The starting design is a 73-residue minibinder with a helix and several strands. Its target is the SMC hinge domain of Structural maintenance of chromosomes protein 1 from Caenorhabditis elegans, and how it sits on that domain cannot be modelled with confidence. All structures and outcomes here are computed predictions, plausible but untested by experiment.

Target sequence: SVYGRLVDLCQPSHKRFNIATTKILQKHMNSIVCDTEETAAKAIVYLKDHRYPPETFLPNDALVVNPLNEKLREIKKPAGVKLVFDVINPQHQAARKALQFVCGNALVCESQEDAKQLA

Starting binder sequence: DKFLDLFNEAKRLAKDEVRKQLGDDIKNIEYSFALRFDKDKGEHTVTLYAYDGDDPDDDKAIAEVSISIKDPN

Backbone model:
Amino acid sequence: SVYGRLVDLCQPSHKRFNIATTKILQKHMNSIVCDTEETAAKAIVYLKDHRYPPETFLPNDALVVNPLNEKLREIKKPAGVKLVFDVINPQHQAARKALQFVCGNALVCESQEDAKQLA
Amino acid sequence: DKFLDLFNEAKRLAKDEVRKQLGDDIKNIEYSFALRFDKDKGEHTVTLYAYDGDDPDDDKAIAEVSISIKDPN
């Protein structure tokens, strides 16, 4: 199954995270999430036959993700620090793995620019 | 099937390049792959993201390698 573009499968939990969401997805924003490498190969044949523009595919069976670092959720050093993964909601269950792959343990700071300068 | 064989060969080449870049210090390397076809160049590209499989806190690729193979037709 082809599920869609990563940007279309994910929503920030609040509009104040729109920029962080765009930034973390940046190179994979328009990448197409699908279930298997075989699905991606078949979709590539379809794009080739119909002369559609190039697309990058993220097959779920080709991605490896590690558990998130729970200690990062406990940071109080700059106020308002959160995992980016925690502030973006997958709108489709199948996008969760691709979102985690893209986000890793990246952090976003709600408290304006002060944490950005320090960290 | 033929495109899968092509991507499998590209993955093998990418894994060899990653091992070359990382040496033997990383005993267990885990991989994520992205696939792309560029019709303008007639190329299939596998991008491989390598991780230290023995480091459970490793969330960033320690190597990123792309291998492109010409579309056979």

Do R36→P and F37→L, neighbours in the binder's first strand with no known partners on the target, together raise predicted binding?

They don't; they lower it, and the binder's placement stays uncertain. Proline lacks a backbone NH and often disrupts strands, a possible cause, though neither mutation is tested alone.

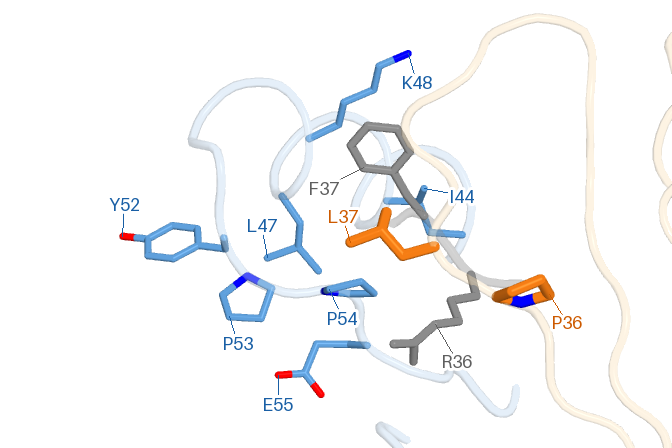
R36→P and F37→L near target I44, K48 and P54, with old side chains in gray, new ones in orange and target residues in blue. Dashes in these pictures mark polar contacts in a single prediction; the description keeps to bonds found in a majority of the models.

Y31→E and S32→F replace a ring with an acid and a small polar group with a ring, earlier in the same strand. Does this candidate weaken or strengthen the modelled association?

It weakens it relative to the start. Neither design docks reliably, so contacts cannot explain the drop.

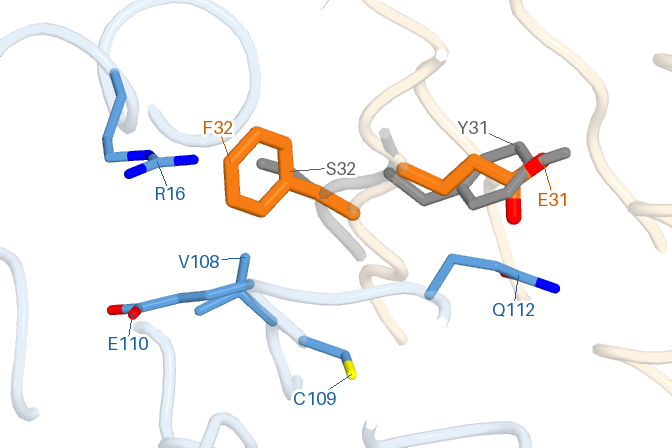
Y31→E and S32→F near target R16, V108 and E110, with the old binder laid onto the new pose.

R36→V and F37→Y remove a positive charge from the binder's first strand and add a hydroxyl. Which word fits the predicted binding, stronger or weaker?

Weaker than the start. Valine and tyrosine both generally suit strands, yet the candidate finds no convincing place on the target.

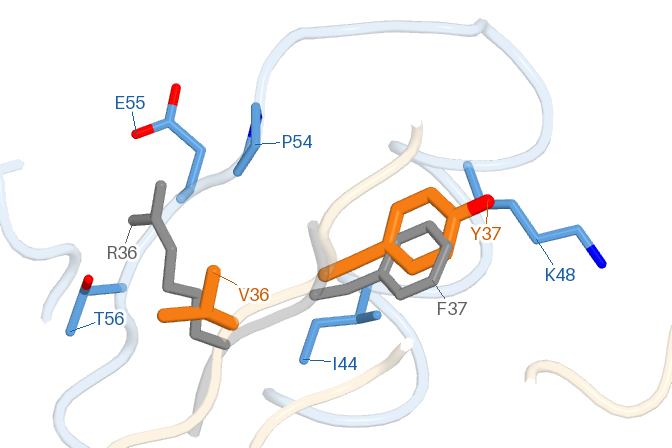
R36→V and F37→Y near target I44, K48, P54 and T56.

How does Y49→N, which trades a ring for a short amide in the binder's second strand, compare with the starting design in expected affinity?

It falls short. Asparagine favors strands less than tyrosine and may loosen the fold, but without a dependable model of the complex that is a guess.

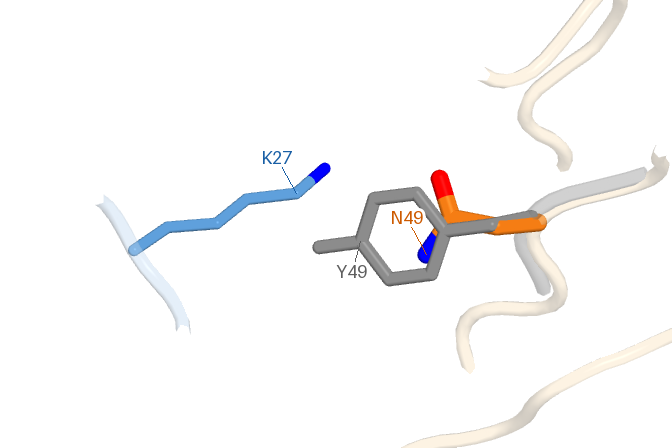
Y49→N near target K27, with the old binder laid onto the new pose.

Do L4→F and K11→L, which make the binder's helix more hydrophobic, improve computed binding?

No, they reduce it. The added nonpolar surface does not settle the binder into a clear position, and the start remains the best design so far.

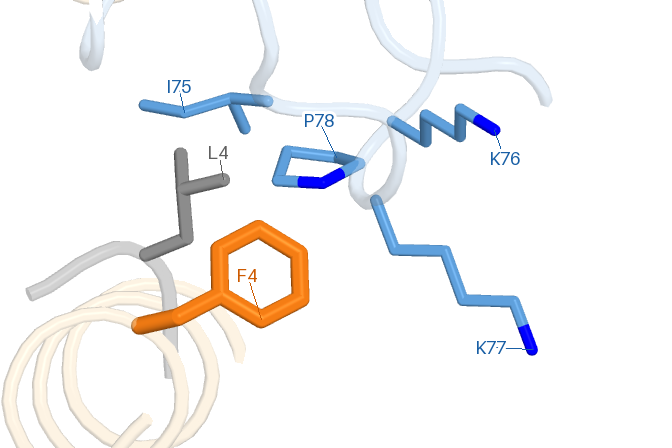
L4→F near target I75, K76, K77 and P78, with the old binder laid onto the new pose.

Does Y51→V, which puts a small branched side chain in place of a ring in the binder's second strand, loosen or tighten the predicted association?

It loosens it. The binding arrangement is unresolved before and after, leaving the cause open.

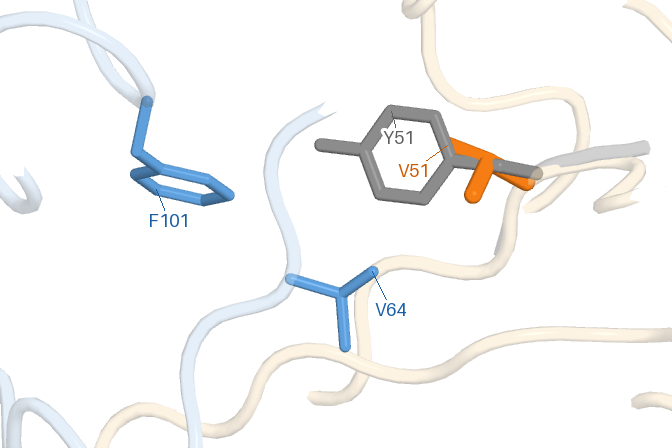
Y51→V near target V64 and F101.

With S32→F alone in the binder's first strand, and Y31 left intact, is modelled binding stronger or weaker?

Weaker, again with no trustworthy placement. Phenylalanine is thus unfavorable in the starting design even without Y31→E, perhaps because the position has little room.

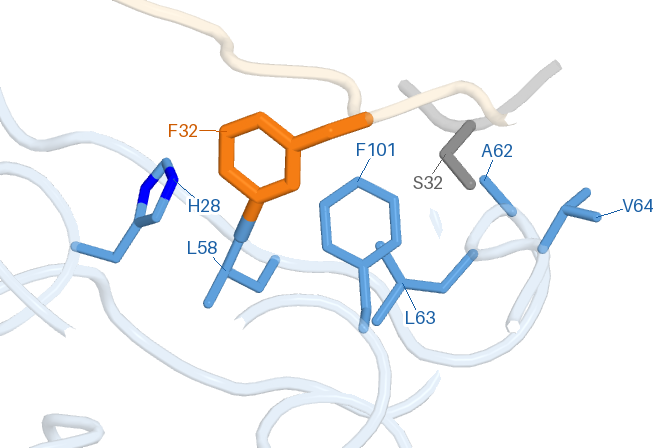
S32→F near target L63, V64 and F101.

How does a candidate with S32→V and F33→N, which reverses the polar and nonpolar character of two first-strand positions, compare with the start in predicted affinity?

It ranks lower. Where it binds is unclear, and the effects of the two mutations cannot be separated.

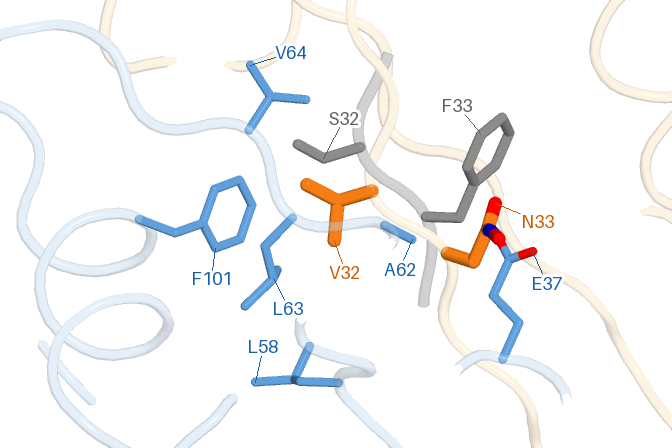
S32→V and F33→N near target E37, A62, L63 and F101.

F3→V shrinks an aromatic side chain in the binder's helix that has no established target contacts. Does it raise predicted binding?

It does, by a wide margin, and is carried forward. The binder now takes a definite position, with its V3 against A41 in a target helix. Phenylalanine probably demands more space than this surface offers, whereas valine lets the helices approach.

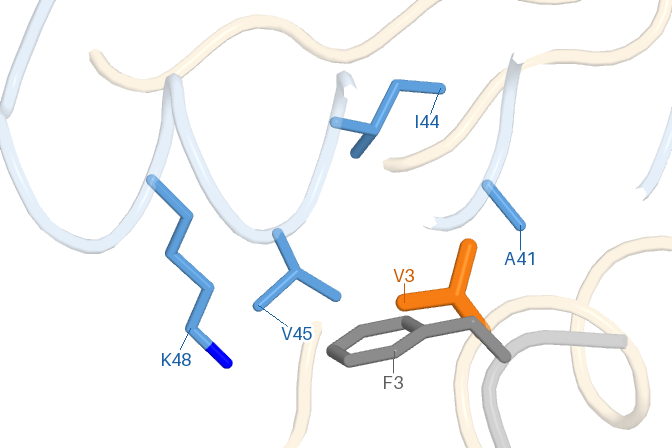
F3→V near target A41, I44, V45 and K48.

In this design, the binder's first-strand F33 rests against target E37 and A62 and shares a backbone hydrogen bond with A62, while its loop residue D40 has no lasting contact. Do F33→A and D40→F weaken or strengthen the modelled association?

They strengthen it, and both are kept. Binder A33 gives up the packing but retains the backbone bond, and F40 lies against target P54. Elsewhere, binder V3 now also reaches target I44 and V45, and binder K39 hydrogen bonds to the backbone of target R51. Aromatic rings pair well with proline, which may explain the gain, but neither mutation can take sole credit.

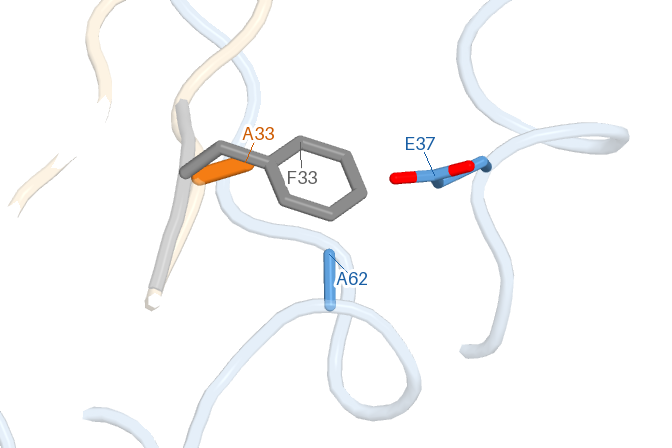
F33→A near target E37 and A62.

Binder D38, in the first strand, also touches target P54. With D38→M, is expected binding stronger or weaker than in the best design so far?

Much weaker. Methionine still meets P54, but binder F40 loses its hold on that proline, and binder L4 and D71 lose their packing with target E38 and K48, respectively. The longer side chain may crowd out F40 and shift the binder.

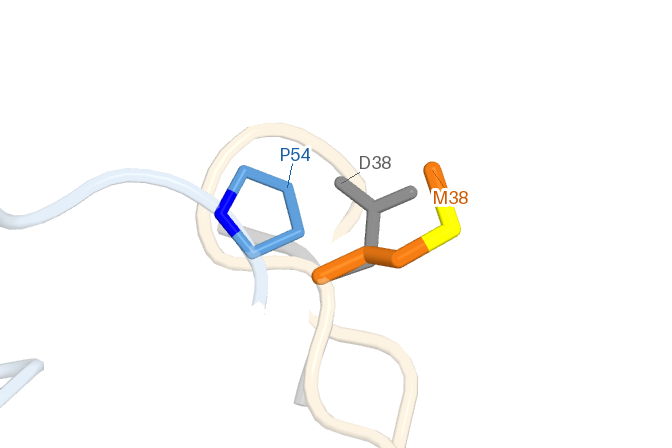
D38→M beside target P54.

Binder A34, in the first strand, only grazes target T56, F57 and L58. How does A34→L compare with the best design so far in computed affinity?

It falls short. Leucine presses against target T56, L58 and F101, but the hydrogen bond from binder Y49 to target H28 disappears. The extra bulk seems to disturb the neighbouring fit more than its packing repays.

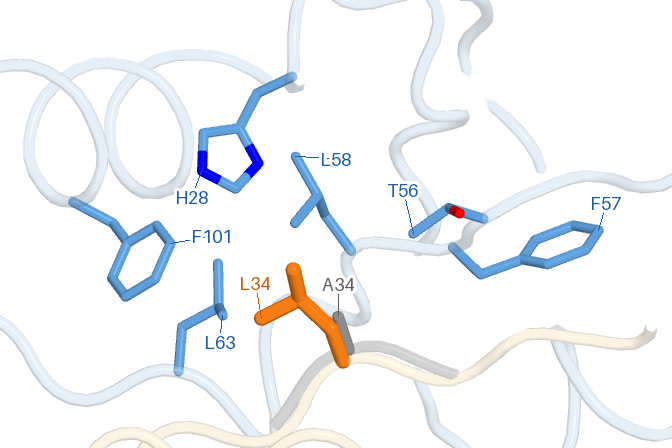
A34→L among target H28, T56, L58 and F101.

The binder's first-strand R36 lies against target T56 and hydrogen bonds to it, while its loop residue D71 touches target K48 in a salt bridge. Do R36→W and D71→T raise predicted binding?

They don't; they lower it sharply. Tryptophan spreads over target P54, E55 and T56 without the hydrogen bond, and threonine hardly reaches K48. Wider packing apparently fails to replace the polar interactions, though either mutation could be mainly responsible.

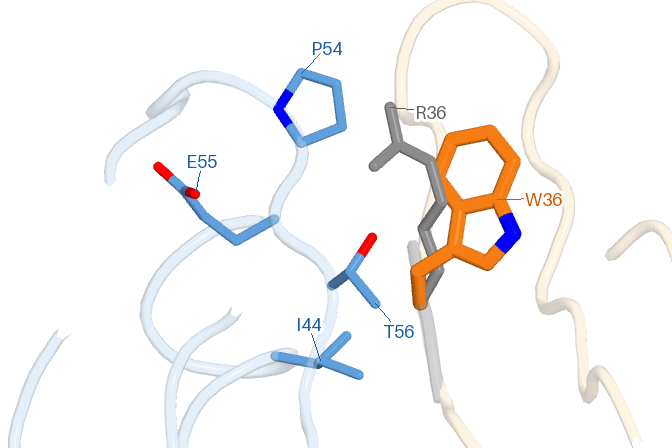
R36→W near target P54, E55 and T56.

V3 in the binder's helix nestles against target A41, I44 and V45, and E30 in its first strand touches target V64. Do V3→Y and E30→I weaken or strengthen the modelled association?

They weaken it greatly. Isoleucine keeps the V64 contact. Tyrosine still meets I44 and V45 and adds a hydrogen bond to target K48, but leaves A41. That makes position 3 the likelier cause, though this pair alone cannot settle it.

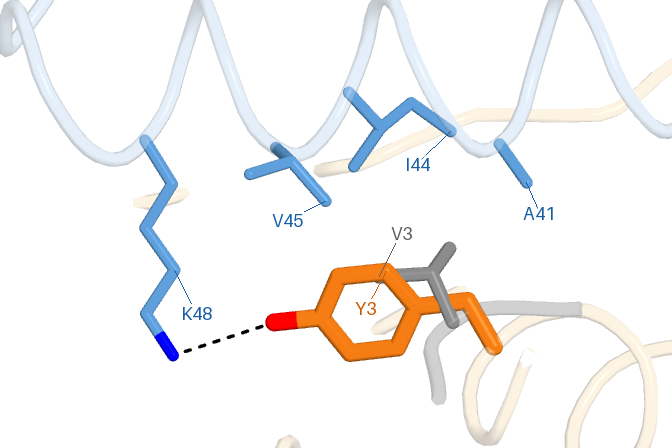
V3→Y, from the paired candidate, near target A41, I44, V45 and K48.

If V3→Y replaces that same valine while binder E30 stays, is predicted binding stronger or weaker than in the best design so far?

Far weaker, so tyrosine suffices for a large loss. It touches target V45 and hydrogen bonds to K48, while target A41 loses binder L4 and meets binder F7 instead. As with the original phenylalanine, a large ring probably keeps the helix from seating well.

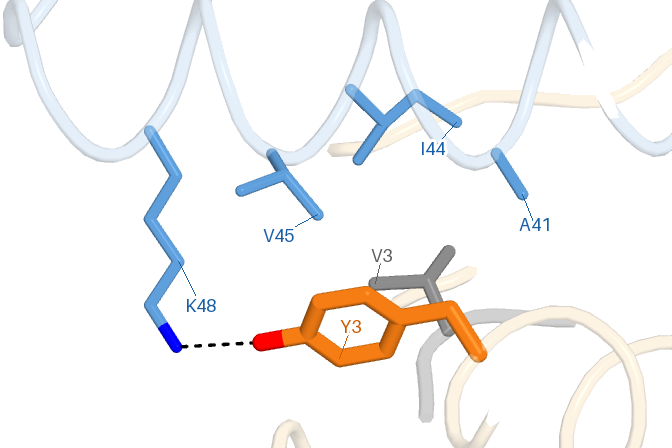
V3→Y alone, near target A41, I44, V45 and K48.

The binder's loop residue K39 lies along target R51 and Y52 and hydrogen bonds to the R51 backbone. How does K39→N compare with the best design so far in expected affinity?

It outperforms it and is kept. Asparagine still touches R51 but bonds to the backbone of target L47 and Y52. Binder F37 gains a backbone hydrogen bond with target E55, and binder F40 reaches target P53, although binder V3 and L4 lose target V45 and E38, respectively. The short amide plausibly draws the loop closer and extends the pairing between strands.

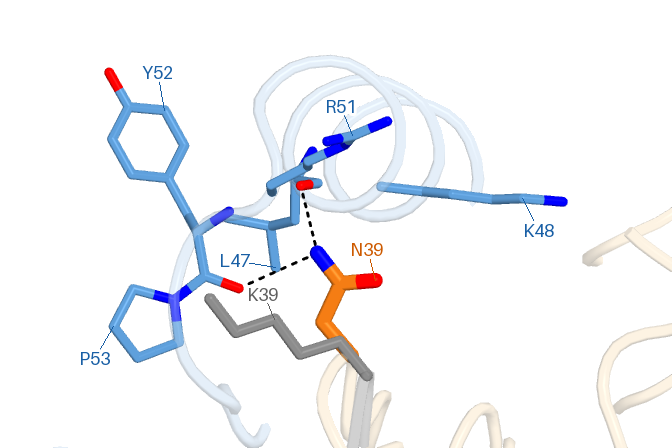
K39→N near target L47, R51, Y52 and P53.

The best design overall carries F3→V, F33→A, K39→N and D40→F. It is predicted to bind far better than the start, through a confidently modelled interface.

Final binder sequence: DKVLDLFNEAKRLAKDEVRKQLGDDIKNIEYSAALRFDNFKGEHTVTLYAYDGDDPDDDKAIAEVSISIKDPN

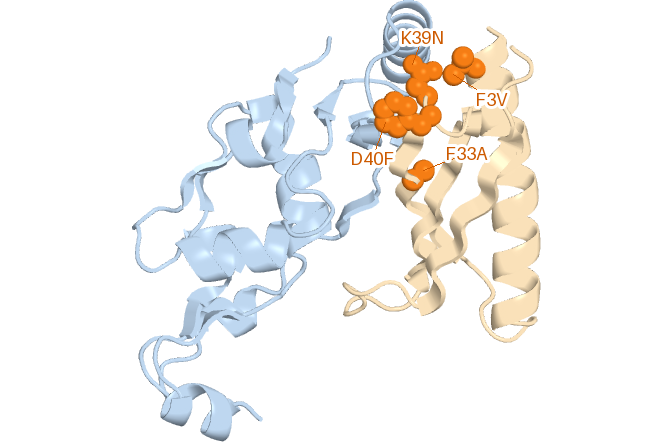
The final complex, with the target in pale blue, the binder in pale orange and side chains that differ from the start as orange spheres.

What, then, does this target want from a binder?

The predictions favor a strand held by backbone hydrogen bonds, from binder A33, L35 and F37 to target A62, F57 and E55, respectively. Nonpolar side chains support it, with binder L35 against target P59, and binder F37 and F7 against target I44. The binder's helix does best with a compact nonpolar residue at position 3, facing target A41. Its loop does best with a short amide at 39 to bond with the target backbone, and appears to suit a ring at 40 beside target P53 and P54.

The favored design also keeps polar links: binder R36 and Y49 hydrogen bond to target T56 and H28, and binder K11, E64 and D71 form salt bridges with target E37, K27 and K48, in that order. The predictions disfavor rings at binder position 3, larger nonpolar side chains at 34 and 38, and giving up R36 and D71 together. A small residue also looks preferable at 32, though that evidence comes from designs of uncertain placement. Added bulk is least promising where it displaces contacts the binder already makes.